User: A phenylalanine lies at the heart of this site on the autoproteolytic subunit of translesion DNA polymerase V from Oxalobacter.

Target: MATVFPLPHTDSANSRIDLNDIFNIHKPSCFLLRVKGESMTGIGIFEGDTVVVDRSIPPRNSHIVVAAVNGRFLIRRLQKNRTTVRLLPENPAYRAIEPAQGEEMQVWGVVTACLKKLL

Starting nanobody: QVQLQESGGGLVQPGGSLTLSCAASGYNSSTSIQGWFRQAPGKENEGVAAILARFGLITYADSVKGRFTISRDNAKDTVYLRMNSLKPEDTAIYYCASSRRILTDFGDYDYWGQGTQVTVSS

Predicted structure:
């Protein structure tokens, strides 16, 4: 199944797609990081892919995040509600990470895109 | 090729201090995630501290928080672990590790040092 980016509606010649604009890559808060490991393969994030991370986005439930917890930096899905904070993998071979009571989990940034080079 | 060399381990009394160093060669690690891990006899390898220095992001294991400090000297391409208020439970082989990639699980670092022994005993 192919992914097609929508074209902006314009009444001018300015109809070209610019991925830097779509993903806000030029923002000072945006960073490109290379993925290592397999914990997120269930949503199509594989080792060697490049993710776009935006540190200006407030993290919310179900966002994919880069997090720091218990001496590690990880990519996970954030599960966050009034009483629960968990870092979920998207691969059944991996376990969720639940910070201990009183332990702070730090979200470094929100993953907004995954870029895969096919050539 | 990339090499990581730990130093600074040794024998120390409870309450004492040590500083471990991890010198990197063969690449510029300024954009890398760097971490310290330890393995005590009969126990699993555990993360102690990690730093993503470009962005000032640091994390510690709960068991060492407030006692250990990770830092990086960019000019020397060296990461340090200053360990204060050492306890017998801190006895382990300490390893440094480095990766240019975001880690998605424990133990996925690209490069590992040989390890340095820290022993805390009276």
């Amino acid at each position: 199944m192919a992914t097609v980016f929508p074209l902006p509606h314009t009444d001018s010649a300015n109809s070209r797609i610019d991925l830097n604009d779509i993903f806000n890559i030029h923002k000072p808060s945006c960073f490109l990081l290379r993925v290592k490991g397999e914990s997120m393969t269930g949503i199509g994030i594989f080792e060697g892919d490049t993710v776009v991370v935006d540190r200006s986005i407030p993290p919310r439930n179900s966002h994919i995040v880069v997090a720091a917890v218990n001496g590690r930096f990880l990519i996970r899905r954030l599960q966050k509600n009034r009483t629960t904070v968990r870092l979920l993998p998207e691969n059944p071979a991996y376990r969720a990470i639940e910070p201990a009571q009183g332990e702070e989990m730090q979200v470094w940034g929100v993953v907004t895109a995954c870029l895969k080079k096919l050539l | 090729q990339v090499q990581l060399q730990e130093s600074g381990g040794g024998l120390v009394q409870p309450g004492g201090s040590l500083t471990l160093s991890c010198a990197a060669s063969g690449y510029n690690s300024s954009t890398s995630i760097q971490g310290w891990f330890r393995q005590a006899p009969g126990k699993e390898n555990e993360g102690v501290a990690a730093i993503l220095a470009r962005f000032g992001l640091i994390t510690y294991a709960d068991s060492v928080k407030g006692r250990f400090t990770i830092s990086r000297d960019n000019a020397k391409d060296t990461v340090y672990l200053r360990m204060n208020s050492l306890k017998p439970e801190d006895t382990a082989i300490y390893y440094c590790a480095s990766s240019r990639r975001i880690l998605t699980d424990f133990g996925d670092y690209d490069y590992w040092g040989q390890g340095t022994q820290v022993t805390v005993s009276s």

How do they meet?

Reply: All structures and binding effects here are computed predictions, not experimental findings. That phenylalanine, the target's F73, lies against the nanobody's CDR1 and CDR2, while CDR3 pairs its backbone with the target's R34 and K36. Numbering is sequential along each chain, not by an antibody scheme.

User: What does G to D at position 107 of the nanobody do?

Reply: This CDR3 glycine has no lasting contact with the target. Predicted affinity is essentially unchanged, so the starting nanobody remains the working design. The aspartate forms a salt bridge with the target's R72, and the binder's K65 gains one with the target's E104, while the binder's T104 stops packing against the target's K36. Surface charge pairs may barely repay the cost of shedding water.

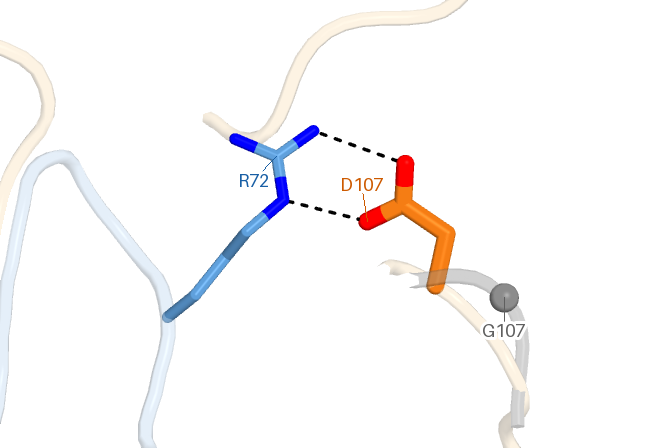
G to D at position 107 beside the target's R72, with the old side chain gray, the new one orange and target residues blue. Only one of the repeated predictions is pictured each time, with dashes for its possible hydrogen bonds; the discussion ignores those that don't recur across predictions.

User: And D to Y at position 105?

Reply: D105, in CDR3, rests against the target's Y94. Predicted affinity falls sharply, and the change is dropped. The variant has no reliable pose, so I can only suggest that this spot needs a small or acidic side chain.

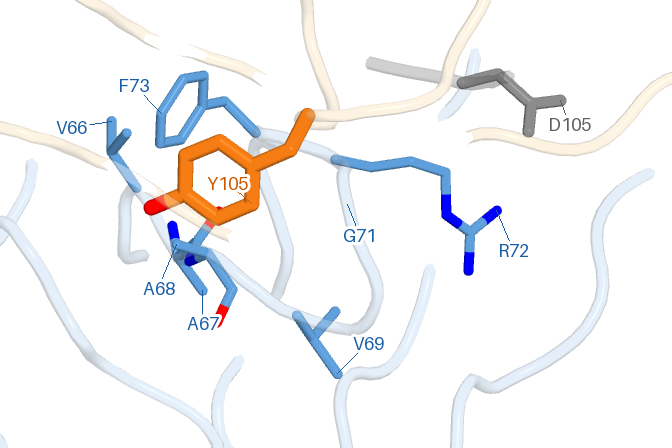
D to Y at position 105, overlaid on the earlier pose, with target residues including V66, R72 and F73.

User: What about L to F at position 52, L to A at position 57, S to F at position 99 and T to S at position 104?

Reply: Both CDR2 leucines touch the target's F73 and W108. In CDR3, S99 has no steady partner, while T104 hydrogen-bonds with the target's K36, E38, S39 and R76. This variant is predicted to bind worse and is set aside. Its placement is uncertain. Shortening L57 and T104 could cost packing, but no single change can be blamed.

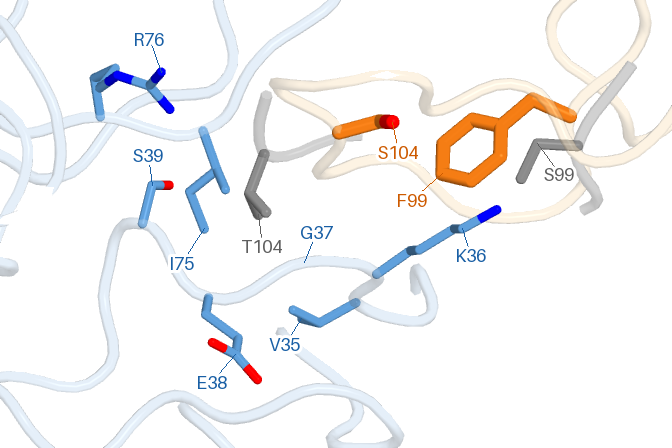
T to S at position 104 and S to F at position 99, with the target's V35 through S39, I75 and R76.

User: What happens with D to Q at position 110?

Reply: D110, in CDR3, makes a salt bridge with the target's K36. Predicted affinity holds about level, and the working design keeps aspartate. Glutamine finds no steady partner. Elsewhere, hydrogen bonds to the target's G71 disappear, while CDR2 gains packing against the target's F31, R55 and W108, which may offset the losses.

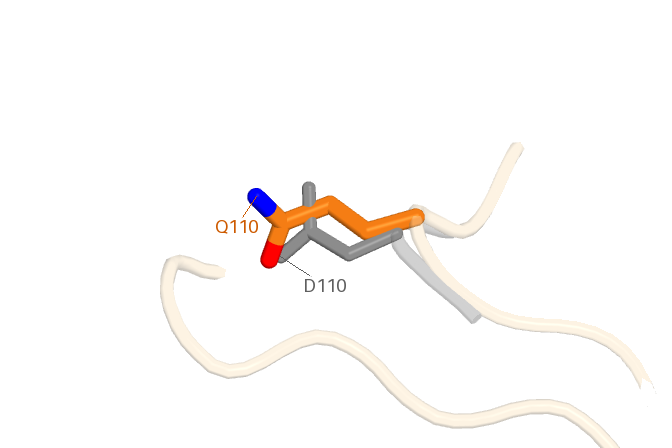
D to Q at position 110, with the old binder overlaid on the new pose.

User: How about I to W at position 102?

Reply: This CDR3 isoleucine touches the target's L33 and I75, and its backbone pairs with R34 and K36. Predicted affinity decreases, so isoleucine stays. No dependable pose emerges, though tryptophan's double ring may be too bulky to fit with that backbone pairing intact.

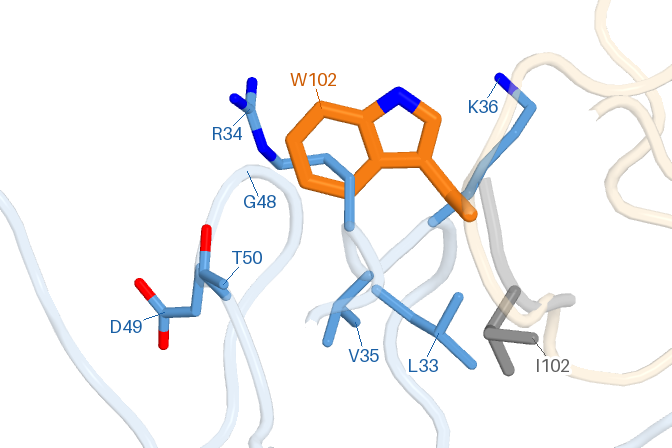
I to W at position 102, overlaid on the earlier pose, with the target's L33 through K36 and G48 through T50.

User: Consider F to L at position 55, I to F at position 102, F to P at position 106 and G to D at position 107.

Reply: F55, in CDR2, lies against the target's F31 and W108. I102 touches the target's L33 and I75, F106 touches its R72, and G107 has no steady contact. The variant is predicted to bind better and becomes the working design, with all four changes.

F102 keeps the isoleucine's contacts and also reaches the target's V66, F73 and L74. P106 meets the target's R72 and L74, D107 forms a salt bridge with R72, and L55 keeps the old partners. The binder's K65 also pairs with the target's E104. Fuller coverage of the hydrophobic patch is a plausible reason, but the credit belongs to the group, and D107 alone makes little difference.

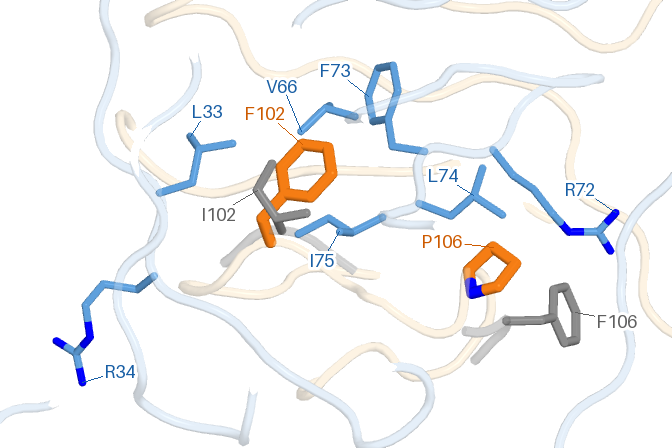
I to F at position 102 and F to P at position 106, with target residues including L33, V66 and R72 through I75.

User: What of I to L at position 33, F to Y at position 102, L to I at position 103 and D to E at position 108?

Reply: I33, in CDR1, touches the target's F73. In CDR3, F102 covers the hydrophobic patch, L103 leans on the target's K36, and D108 forms a salt bridge with that lysine. Predicted affinity falls steeply, and none is kept. The variant cannot be placed reliably. Burying a tyrosine hydroxyl could be costly, although the other seemingly conservative changes may matter too.

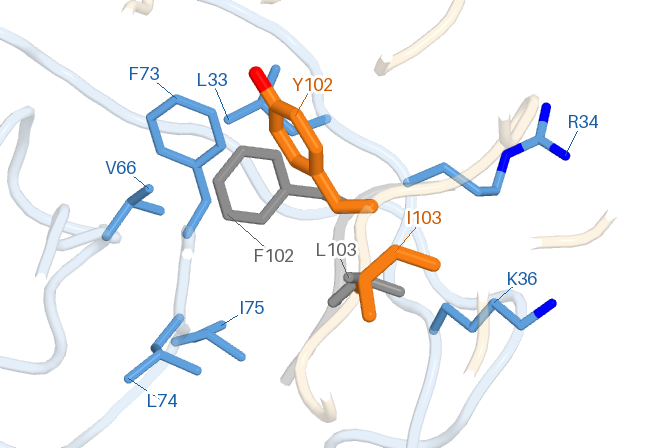
F to Y at position 102 and L to I at position 103, with target residues including L33, K36, V66 and F73.

User: And A to V at position 53, L to F at position 55, R to L at position 101 and F to L at position 102?

Reply: A53, in CDR2, has no steady contact, and L55 touches the target's F31 and W108. In CDR3, R101 lies along the target's R34, V35 and K36 and pairs with its E47, while F102 covers the patch. This combination is predicted to bind worse, so the working design stands.

V53 still lacks a partner, and F55 adds the target's L33. L101 loses the salt bridge, and L102 no longer reaches the target's F73 or L74. Those losses may explain the result, but their effects cannot be separated.

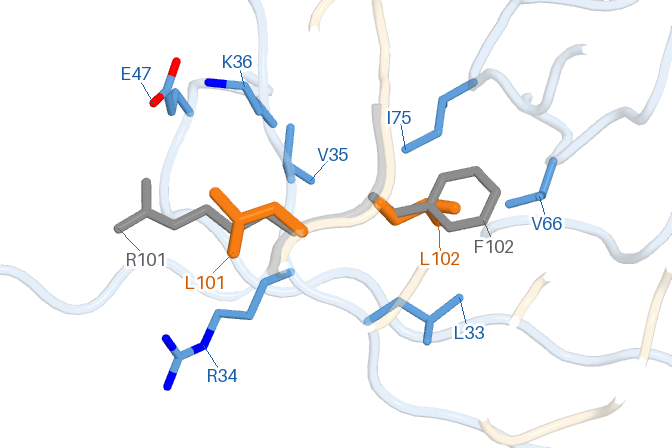
F to L at position 102 and R to L at position 101, with the target's L33 through K36, E47, V66 and I75.

User: What about N to T at position 28, R to L at position 101, D to P at position 105 and D to G at position 107?

Reply: N28, in CDR1, makes no lasting contact. R101 and D107 form salt bridges with the target's E47 and R72 respectively, and D105 touches its Y94. Predicted affinity decreases greatly, and the variant is discarded. With no trustworthy pose, the cause is open. Lost charge pairs or consecutive prolines at 105 and 106 might unsettle CDR3.

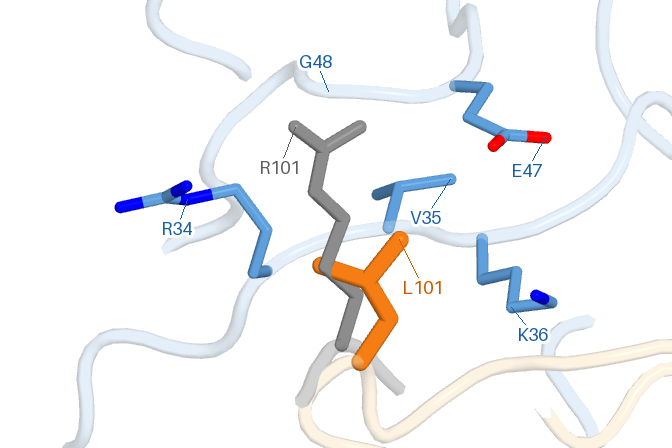
R to L at position 101, with the target's R34, V35, K36, E47 and G48.

User: Take I to Y at position 51, T to L at position 59, L to V at position 103 and D to G at position 108.

Reply: In CDR2, I51 grazes the target's F73, and T59 fits against its A68, G71, R72 and F73. L103 and D108 both contact the target's K36. The variant is predicted to bind far worse and is not adopted. Its pose is unresolved, but crowding near F73 and a looser hold on K36 are both possible.

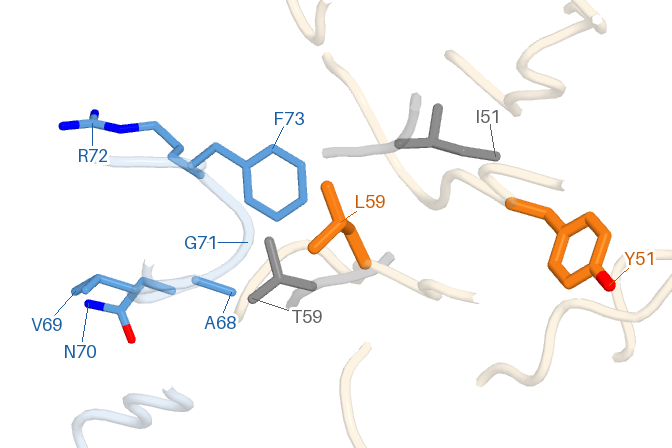
T to L at position 59 and I to Y at position 51, with the target's A68 through F73.

User: How do R to I at position 54, L to Y at position 57, L to F at position 103 and P to R at position 106 fare?

Reply: R54, in CDR2, brushes the target's L32 and L33. L57 touches the target's F73 and W108, L103 its K36, and P106 its R72 and L74. There is a large fall in predicted affinity, so nothing carries forward. No clear pose is available to explain it. The larger rings may not fit, or R106 may repel the target's R72.

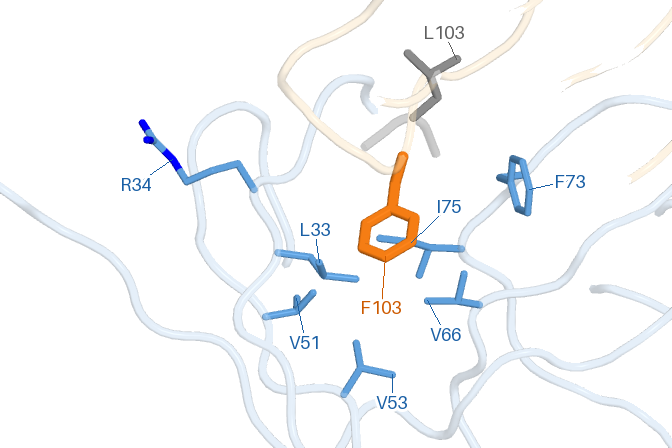
L to F at position 103, with target residues including L33, V66, F73 and I75.

User: And L to G at position 103 alone?

Reply: The leucine rests against the target's K36. Predicted affinity decreases sharply, and leucine is retained. The variant has no settled pose, and so modest a contact hardly explains the loss. Leucine may support the shape of CDR3, which flexible glycine would loosen.

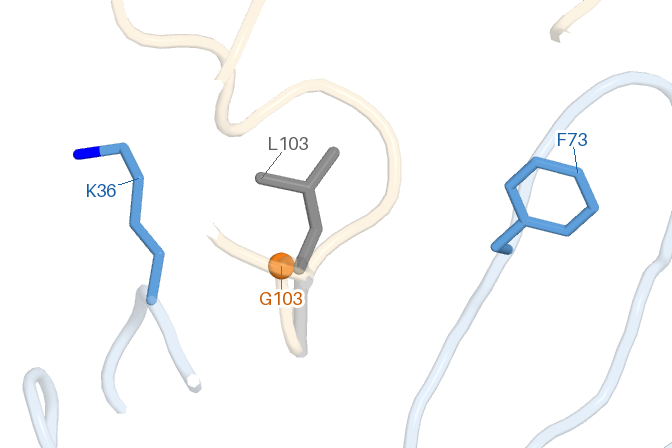
L to G at position 103, with the target's K36 and F73.

User: What does T to D at position 104 do?

Reply: T104 hydrogen-bonds with the target's K36, E38, S39 and R76 and nestles against its M40 and I75. The variant is predicted to bind much worse, so threonine stays.

Aspartate gains a salt bridge with the target's R76 but loses the M40 and I75 packing and the side-chain hydrogen bonds to the K36 and E38 backbone. The binder's D105 also leaves the target's Y94, and D107 loses its salt bridge. A charge probably fits poorly here, since aspartate has neither threonine's hydrogen-bond donor nor its methyl group.

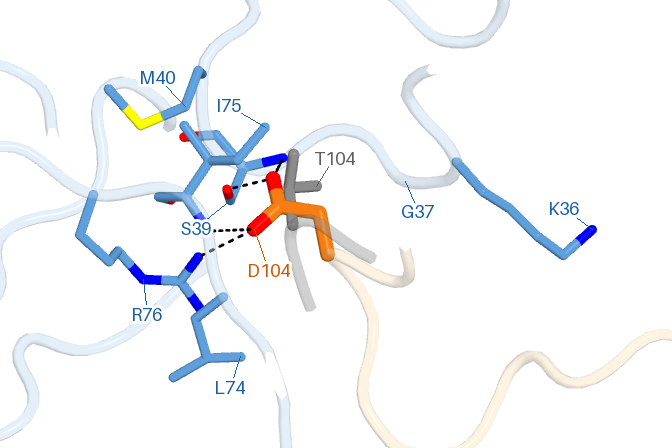
T to D at position 104, with target residues including K36, S39, M40, I75 and R76.

User: Consider S to N at position 99, L to N at position 103, D to N at position 107 and D to N at position 110.

Reply: S99 skims the target's K36, L103 lies against it and D110 forms a salt bridge with it. D107 pairs with the target's R72. Predicted affinity falls a long way, and the working design is unchanged. The new contacts are uncertain. Charge at 107 or 110 matters little in the earlier single changes, so losing L103 is a reasonable suspect, though unproven.

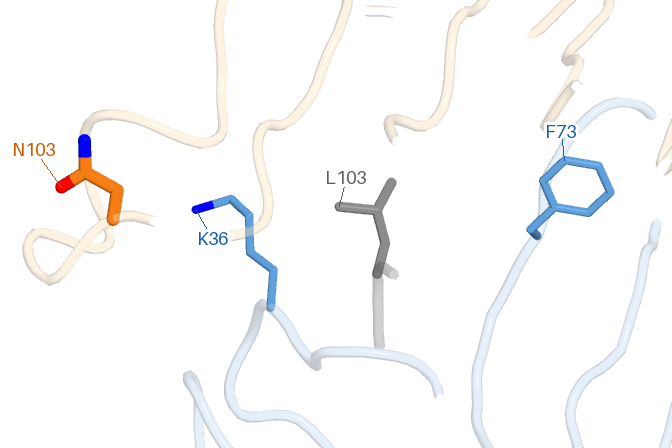
L to N at position 103, overlaid on the earlier pose, with the target's K36 and F73.

User: And R to M at position 101?

Reply: R101 lies along the target's R34, V35 and K36 and forms a salt bridge with E47, but its positive charge sits near that of R34. Predicted affinity increases, and methionine enters the working design. It keeps that packing and touches E47 without a salt bridge. Relief of repulsion probably outweighs the lost pair. Leucine also removes the charge, but appears only alongside other changes that may mask any benefit.

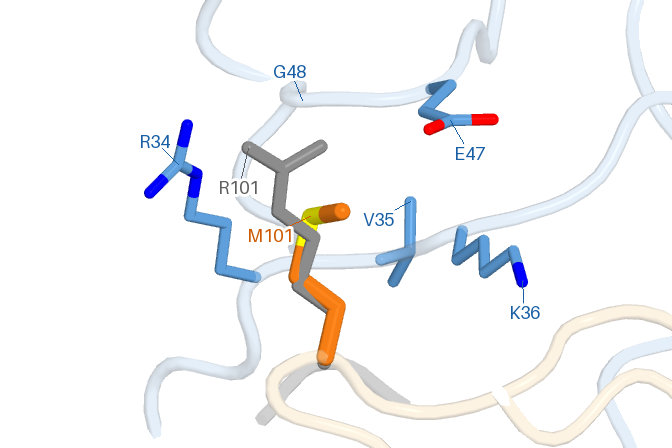
R to M at position 101, with the target's R34, V35, K36, E47 and G48.

User: Which design is best overall?

Reply: The one carrying L55, M101, F102, P106 and D107. It is predicted to bind far better than the start, with moderate confidence in the modelled interface.

Final nanobody: QVQLQESGGGLVQPGGSLTLSCAASGYNSSTSIQGWFRQAPGKENEGVAAILARLGLITYADSVKGRFTISRDNAKDTVYLRMNSLKPEDTAIYYCASSRMFLTDPDDYDYWGQGTQVTVSS

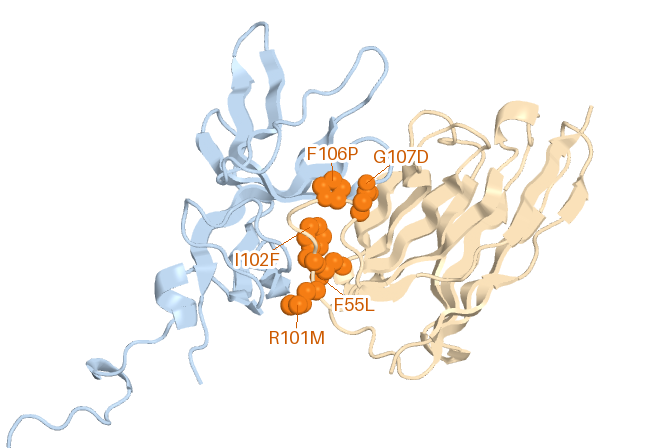
The whole final complex, with the target pale blue, the binder pale orange and side chains that differ from the start as orange spheres.

User: What does this target want from a binder?

Reply: The predictions favor a CDR3 that pairs its backbone with the target's R34 and K36. It carries uncharged methionine at 101, phenylalanine at 102 for the hydrophobic patch, leucine at 103, and threonine at 104 for hydrogen bonds and close packing. Aspartate at 105 meets the target's R76 and Y94, and proline at 106 lies against its R72 and L74, although support for F102 and P106 comes from combined changes.

In CDR2, leucines at 55 and 57 cover the target's aromatic F31, F73 and W108, with a compact threonine at 59. Aspartates at 107, 108 and 110 complement the target's R72 and K36, but an added salt bridge does not guarantee higher predicted affinity.

The predictions argue against positive charge at 101, tryptophan at 102, glycine at 103, aspartate at 104 and tyrosine at 105.